# Side-chain changes in a minibinder against a clostridial VRR-NUC protein

A tryptophan set in a helix, with aliphatic side chains and a lysine nearby, is the most distinctive residue of the site studied here on a VRR-NUC domain-containing protein from Clostridia. Every structure and every effect on binding comes from a predictive model's assessment of the interface, and none is measured.

Target sequence: MKTMNNREEQEQITVFEWARLQEPTYPELWLMYHIPNGGARSKATAARLKAAVVKAGIPDICLPAPHGGYAALYIELKTPEIKALGVQKGRPSKRQKDVIARLRAHGNCAVVCYGAEEAIKTIKGYLNDEISNCCDNFGA

Starting binder: DRRERDRADRYAAMIAYFEDALAYLGRRGGNEVLLEFAREIRESRGRLNPDALFVLLQRLRRLAAAA

Predicted starting complex, target first:
């Protein structure tokens, strides 16, 4: 069964479910939020989002707490490979890569994460000041 | 920290239990998805931690809700 981006959304929800449970351990997770970046909406909602300057290609997740010399953490979440479900690894678009590069140029840690586990590992590393080069979260 | 290690040990035991249950149910029901999840858990057992367990459980929860 092919489900367009439903699996990506499910992984994102898992990250935020994890974050809510881990707030007592990592209080700054209360600040973490999903960045609106488009999608199908009613005409009234679409007009409101356009007026609020929705930015295409912006990463899905922002943690606006400074760590390790970075102003904030941005995560573009993609589906991981899930063999049991026949799910193939997602890929960032050119626009998403360009936005990530721009965020990095302005002092942020901006990365692509493949699945909730990789995203959670990255968030913990960031909060513990363990990320010295935000382009090196490939693999796992 | 001893409390964190004890928590990790409980999660490891829970993962082993789920692996065995998934393999059992997969074999009885001929369910290849459950058998493949059991194999993936077995192959990653030495690397599994509480966060990885949480992610795995959420995926299984959503599969069960979709069924």
């Amino acid at each position: 069964m092919k489900t367009m981006n439903n699996r990506e959304e499910q992984e994102q929800i898992t990250v935020f479910e994890w974050a809510r449970l881990q707030e007592p351990t990592y209080p700054e997770l209360w600040l973490m939020y999903h960045i609106p970046n488009g999608g199908a909406r009613s005409k009234a909602t679409a007009a409101r989002l356009k007026a609020a300057v929705v930015k295409a290609g912006i990463p899905d997740i922002c943690l606006p707490a400074p760590h390790g010399g970075y102003a904030a953490l941005y995560i573009e979440l993609k589906t991981p490979e899930i063999k049991a479900l026949g799910v193939q690894k997602g890929r960032p678009s050119k626009r998403q890569k360009d936005v990530i590069a721009r965020l990095r140029a302005h002092g942020n840690c901006a990365v692509v994460c493949y699945g909730a586990e990789e995203a959670i590992k990255t968030i913990k590393g960031y909060l513990n000041d363990e990320i010295s080069n935000c382009c090196d979260n490939f693999g796992a | 920290d001893r409390r964190e290690r004890d928590r990790a040990d409980r999660y490891a035991a829970m993962i082993a239990y789920f692996e065995d249950a998934l393999a059992y149910l997969g074999r009885r029901g001929g369910n290849e998805v459950l058998l493949e999840f059991a194999r993936e858990i077995r192959e990653s057992r030495g690397r599994l931690n509480p966060d990885a367990l949480f992610v795995l459980l959420q995926r299984l929860r959503r599969l069960a809700a979709a069924a």

The binder's third helix supplies most of the starting interface. Its D51 and F54 meet target W18, V55 lies against target A116 and E117, and R59, R61 and R62 pair with target glutamates. Binder L63, along with E36 and F37 from the second helix, covers the patch formed by target A84 and L85.

Changes always refer to binder residues. A script chooses them, and each variant is built from and compared with the best design so far, which is replaced only when a variant improves on it.

1. F37Y+E40V alters the second helix, where F37 rests on target A84 and L85 and E40 has no lasting target contact. Computed binding goes down. Neither Y37 nor V40 holds a contact, so lost nonpolar packing may be the cost, although either change could be responsible for it.

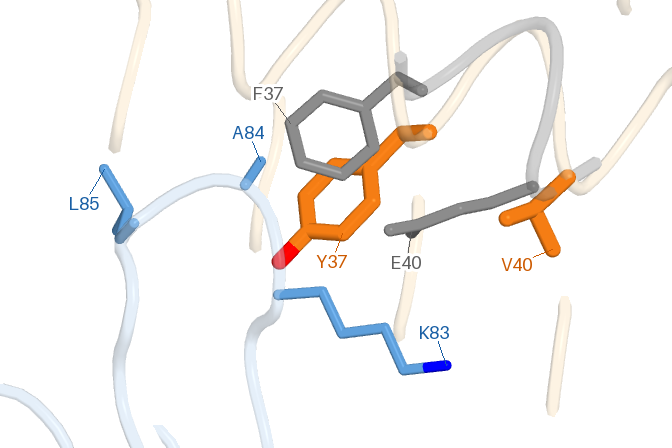
F37Y+E40V beside target K83, A84 and L85, with old side chains gray, new ones orange and target residues blue. Only one of the repeated predictions is pictured each time, with dashes for its possible hydrogen bonds; only those that persist from model to model count as bonds in the text.

2. In V33S+Q58M+R62F+A64V, the most engaged residue replaced is R62, which hydrogen-bonds to target T14 and the Q10 backbone and forms a salt bridge with E17. Q58 touches target T14, V33 grazes target A84 and L85, and A64 has no steady partner. The variant is a better predicted binder, and all four changes carry forward. F62 lies against target Q10 and I13, and M58 spans target T14 and E17. In the first helix, binder R7 and R10 gain contacts with target Q22 and L21 respectively, while binder R61 loses its salt bridge and A52 loosens. Broader nonpolar coverage of the target helix may help, but no single change is isolated.

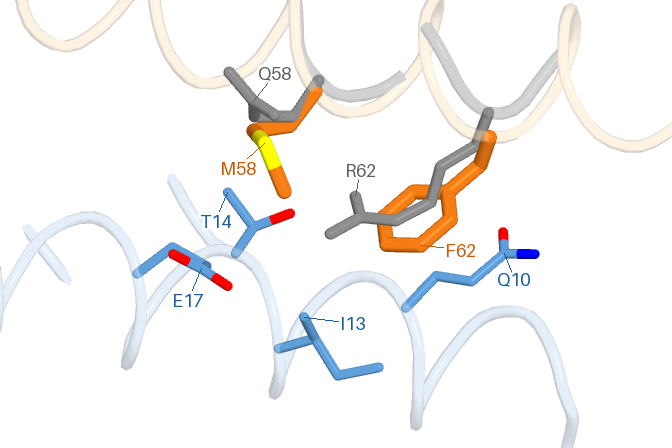
R62F+Q58M with target Q10, I13, T14 and E17.

3. R59Y+L63G replaces an arginine that pairs with target E11 and leans on I82, and a leucine that touches target L85. Computed binding falls steeply, and the model cannot place the binder with confidence. Tyrosine lacks the charge for a salt bridge, while glycine removes a side chain and tends to weaken helices, so both may contribute.

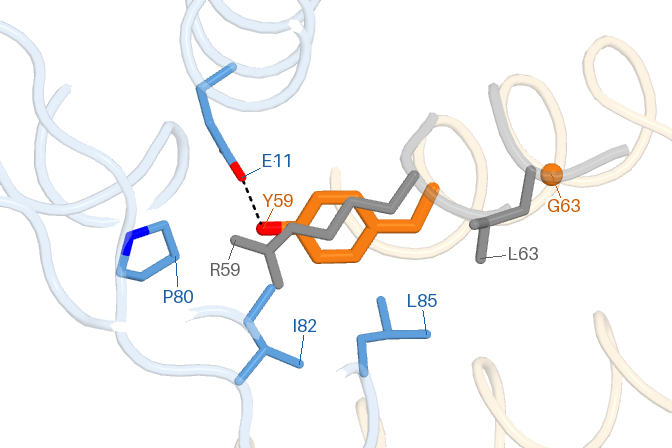
R59Y+L63G with target E11, P80, I82 and L85.

4. D51H+R59Y combines the same replacement of the E11-pairing arginine with a change at D51, which hydrogen-bonds to target W18, contacts I120 and forms a salt bridge with K124. The pair is predicted to be very harmful. No reliable arrangement emerges, plausibly because two charge pairs are removed together.

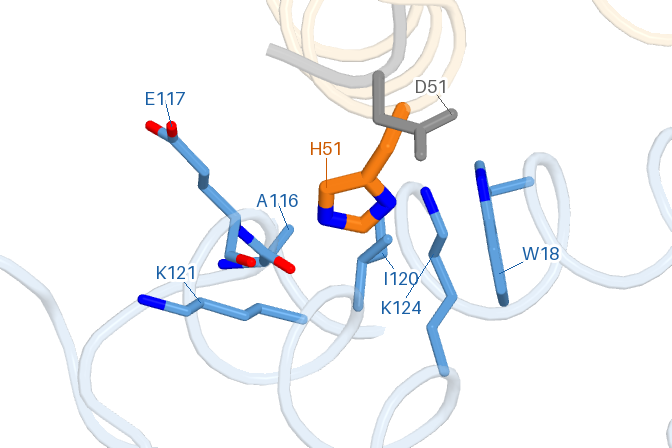
D51H, overlaid on the earlier design's pose, with target W18, A116, E117, I120, K121 and K124.

5. R61K+F62R changes an arginine that now has no steady partner and the phenylalanine lying on target Q10 and I13. Computed binding is about the same, so neither change is kept. R62 recovers its hydrogen bonds and its salt bridge to target E17, while M58 loses touch with that glutamate. Position 62 apparently accepts either a polar network or aromatic packing, which cautions against crediting F62 alone for variant 2.

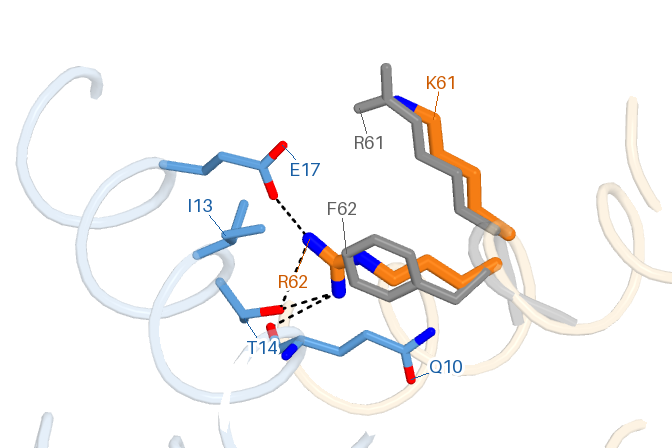
F62R+R61K with target Q10, I13, T14 and E17.

6. D51N+A52E+F54W+L63Q includes the phenylalanine seated among target T14, E17, W18 and L21. D51 bridges target W18 and K124, A52 brushes target E117, and L63 meets target L85. This is a far poorer predicted binder, with no dependable binding geometry. Tryptophan may crowd the phenylalanine's seat and E52 may repel target E117, but the four effects cannot be separated.

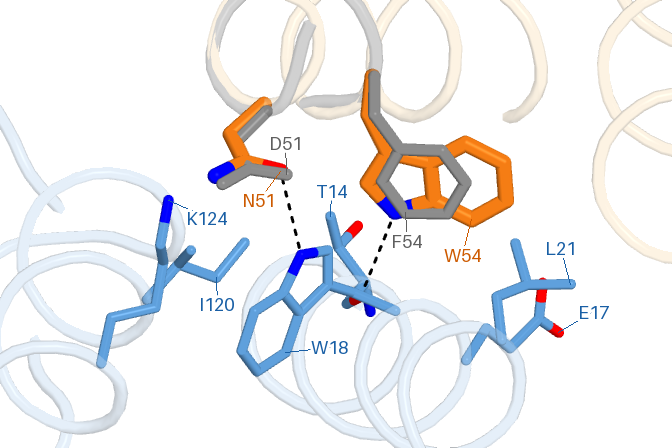
F54W+D51N with target T14, E17, W18, L21, I120 and K124.

7. F54M+R59V exchanges the ring beside target W18 and the arginine reaching target E11 and I82 for nonaromatic, hydrophobic residues. The variant is predicted to bind much more weakly, and its position on the target is uncertain. Flexible methionine may substitute poorly for a flat ring, and valine has neither the reach nor the charge of arginine.

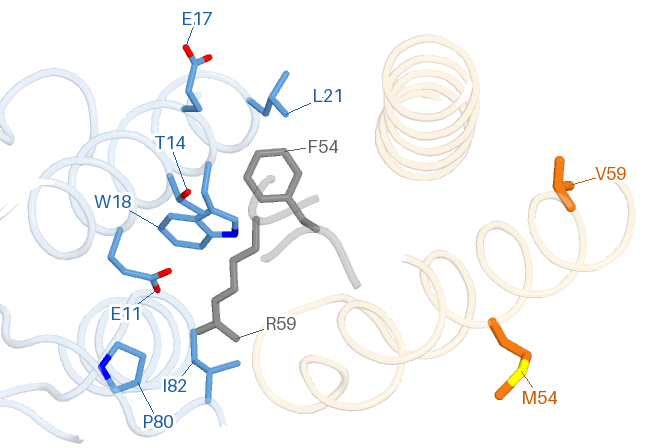
F54M+R59V, overlaid on the earlier design's pose, with target E11, T14, E17, W18, L21, P80 and I82.

8. R3E+Y11L+F54Y+F62Y spans two helices. In the first, R3 rests on target T25 and Y11 skims target W18 and Q22; in the third, the two phenylalanines cover the target helix from Q10 to L21. The set is predicted to destabilize the complex severely. There are no trustworthy contacts to explain this, though burying a hydroxyl at position 54 without a partner is one possible cost.

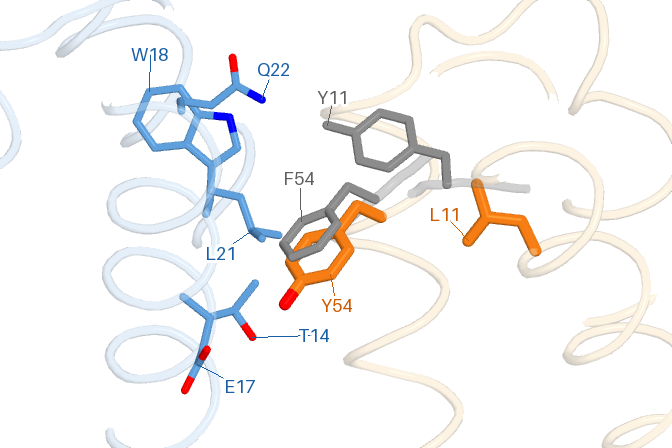
F54Y+Y11L with target T14, E17, W18, L21 and Q22.

9. F37Y+R59Q alters F37, which now touches only target L85, and the arginine paired with target E11. The combination is predicted to be harmless but brings no gain and is not retained. Y37 contacts target A84 and L85, whereas Q59 only grazes target E11 and I82. Either the salt bridge is dispensable or the tyrosine's added packing offsets its loss.

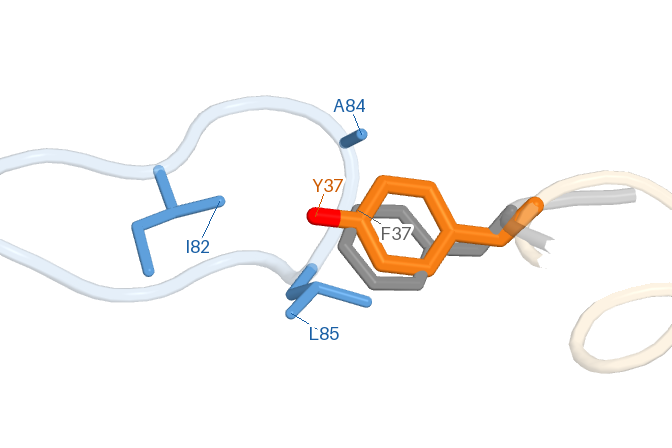
F37Y with target I82, A84 and L85.

10. F54H+V55I changes the ring next to target W18 and L21 and the valine against target T14, A116 and E117. The result is a poorer predicted binder. H54 hydrogen-bonds to the target backbone at T14 and W18 but no longer reaches L21, and I55 trades target T14 for I120. The new polar bonds seem not to repay the lost hydrophobic fit.

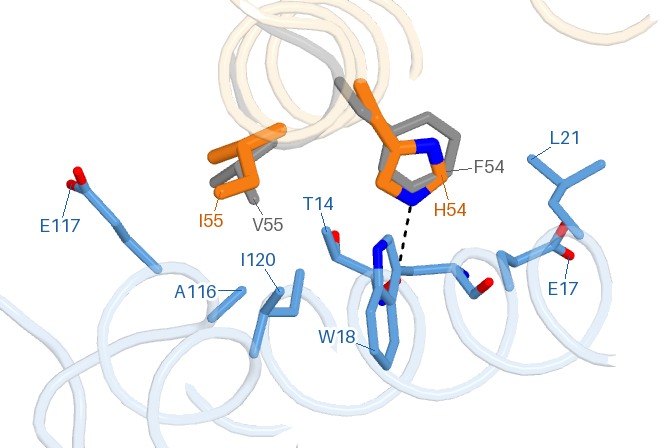
F54H+V55I with target T14, E17, W18, L21, A116, E117 and I120.

11. R3E+D51N+A52S+V55F affects the contact with target T25, the aspartate's links to target W18 and K124, and two small residues facing target E117. Computed binding drops sharply, and the model settles on no clear placement. Neutralizing D51 and forcing a ring into the valine's space are both plausible causes.

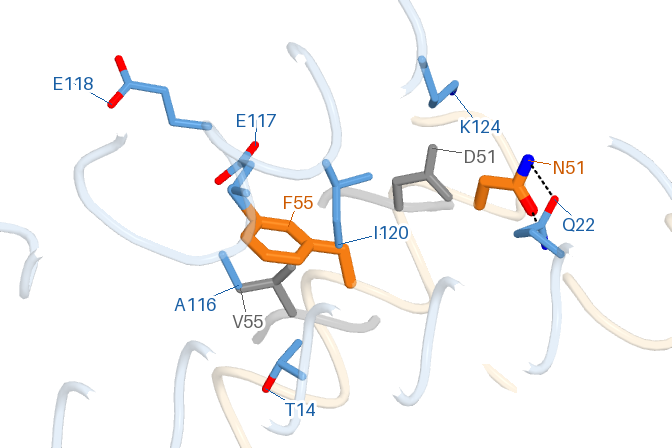
V55F+D51N with target T14, Q22, A116, E117, E118, I120 and K124.

12. R10Y+D51W puts aromatic residues in place of R10, which touches target L21 and hydrogen-bonds to its backbone, and D51, the partner of target W18 and K124. The variant is predicted to bind more weakly. Y10 still touches target L21 and W51 lies on target W18, Q22 and I120, but the polar bonds at both positions vanish, as does binder R7's hold on target Q22. Added bulk appears to be an inadequate substitute for those bonds.

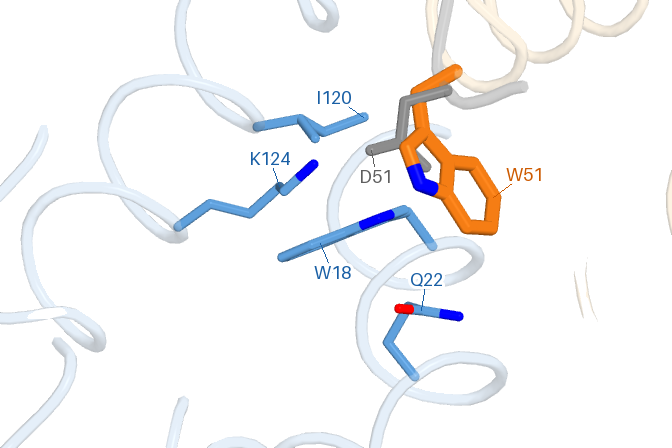
D51W with target W18, Q22, I120 and K124.

13. F37L+D51S+F62L+L63I replaces both residues touching target L85, the ring on target Q10 and I13, and the aspartate paired with target K124. Together they are predicted to be strongly harmful, leaving the binding geometry unresolved. Serine cannot form the salt bridge, and the other changes, though still hydrophobic, may fit less closely.

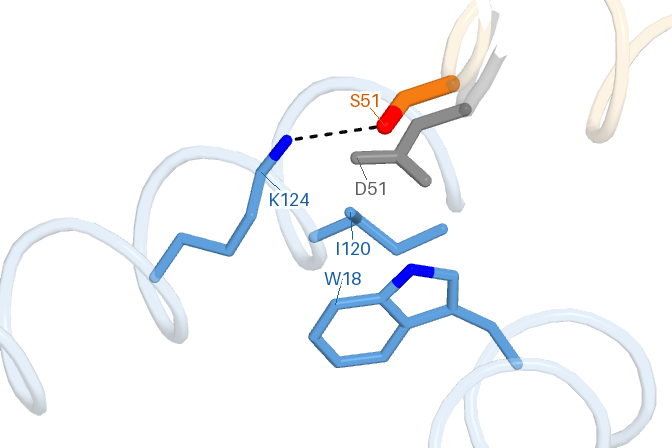
D51S with target W18, I120 and K124.

14. R7K+F37S+A52V+F54L involves binder R7, hydrogen-bonded to target Q22, along with F37 on target L85, A52 near target E117 and F54 beside target W18. Computed binding declines. L54 keeps target W18 and L21 but gives up T14 and E17, S37 has no steady contact, and K7 makes only glancing ones. V52 does settle against target E117, but binder R10 approaches the like-charged target R20. The smaller side chains at 37 and 54 probably cover too little surface.

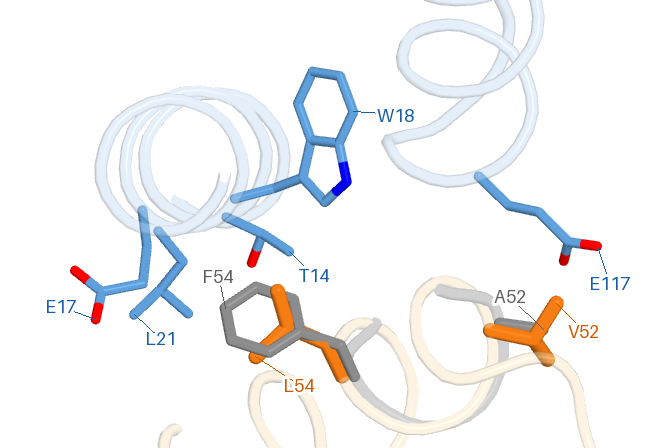
F54L+A52V with target T14, E17, W18, L21 and E117.

15. R3K+Y11R+D51S+F62A changes first-helix residues near target T25, W18 and Q22, the aspartate bonded to target W18 and K124, and the ring on target Q10 and I13. Much weaker binding is predicted, with no credible docked arrangement. Losing a charge pair and a large packing group at separate points on the third helix may be responsible.

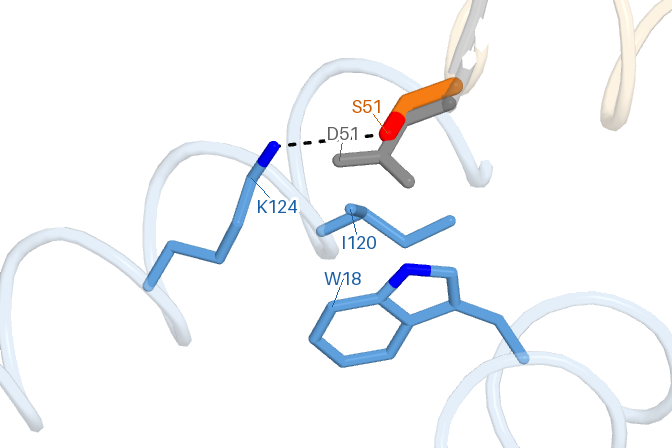
D51S beside target W18, I120 and K124.

16. F54Y+V55S+R59K+L63M runs along the third helix, through residues whose partners include target W18, A116, E11 and L85 respectively. The changes are predicted to destabilize the complex greatly. The binder cannot be positioned reliably, so the cause is uncertain, but two hydroxyls introduced into the nonpolar center of the interface could be costly to bury.

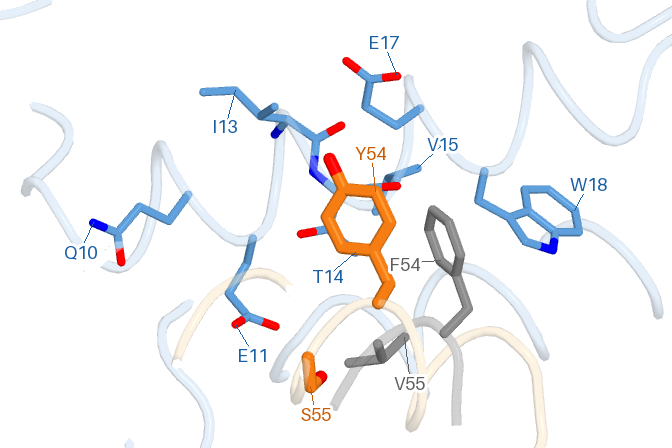
F54Y+V55S, overlaid on the earlier design's pose, with target Q10, E11, I13, T14, V15, E17 and W18.

17. R7T+F37Y replaces the binder arginine hydrogen-bonded to target Q22 and the phenylalanine on target L85. The variant is predicted to bind far more tightly, and both changes are kept. Y37 extends across target I82, A84 and L85, binder S33 gains a hydrogen bond to the target A84 backbone, and A52 closes on target E117. T7 has no steady contact, and binder R10 loses its packing against target L21. Fuller coverage around target A84 is a likely contributor. However, F37Y also appears in variants 1 and 9 without a net gain, so any benefit seems to depend on the accompanying residues, and R7T may matter too.

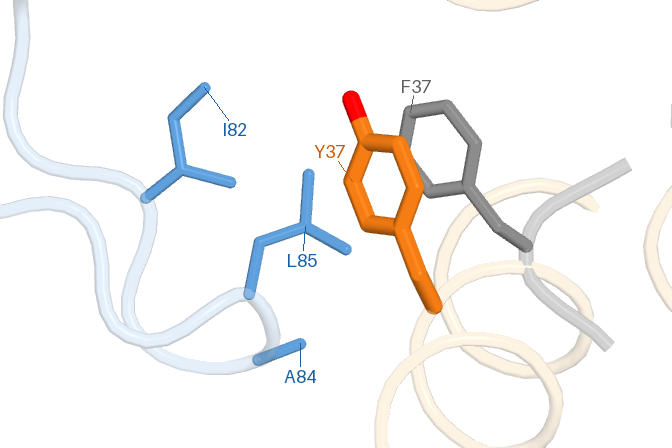
F37Y beside target I82, A84 and L85.

Variant 17 is the best design overall. It carries R7T+V33S+F37Y+Q58M+R62F+A64V, has a confidently modelled interface, and is a far better predicted binder than the starting design.

Final sequence: DRRERDTADRYAAMIAYFEDALAYLGRRGGNESLLEYAREIRESRGRLNPDALFVLLMRLRFLVAAA

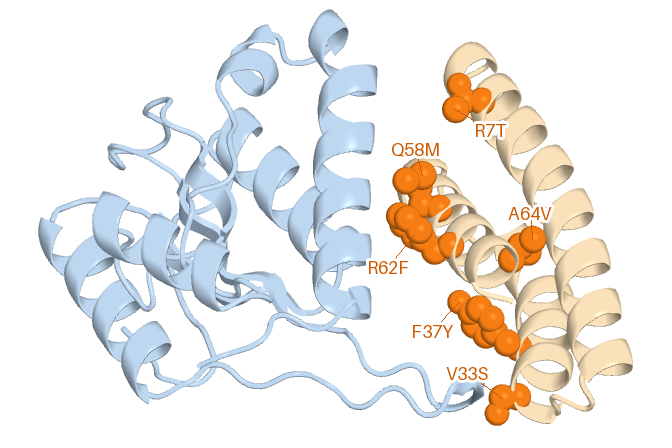
The whole final complex, with the target pale blue, the binder pale orange and side chains that differ from the start as orange spheres.

The predictions favor a helix anchored around target W18. Binder position 51 is best served by aspartate, which can hydrogen-bond to the tryptophan while pairing with target K124. Position 54 suits phenylalanine, spanning target T14, E17, W18 and L21, and position 55 suits a compact valine against target A116 and E117. Every variant altering one of these, or the binder's L63 on target L85, has lower computed binding, although each also contains other changes.

The surrounding binder positions appear more flexible. Methionine fits at 58, and either phenylalanine or arginine serves at 62. Arginine at 59 complements target E11, with glutamine tolerated alongside Y37. The best predicted arrangement also covers target I82, A84 and L85 with tyrosine at 37, supported by a hydrogen bond from serine at 33 to the target backbone.

The predictions argue against removing the charge at 51, making 54 or 55 more polar or different in size, and stripping hydrophobic cover from target L85, especially when several of these contacts are disturbed at once.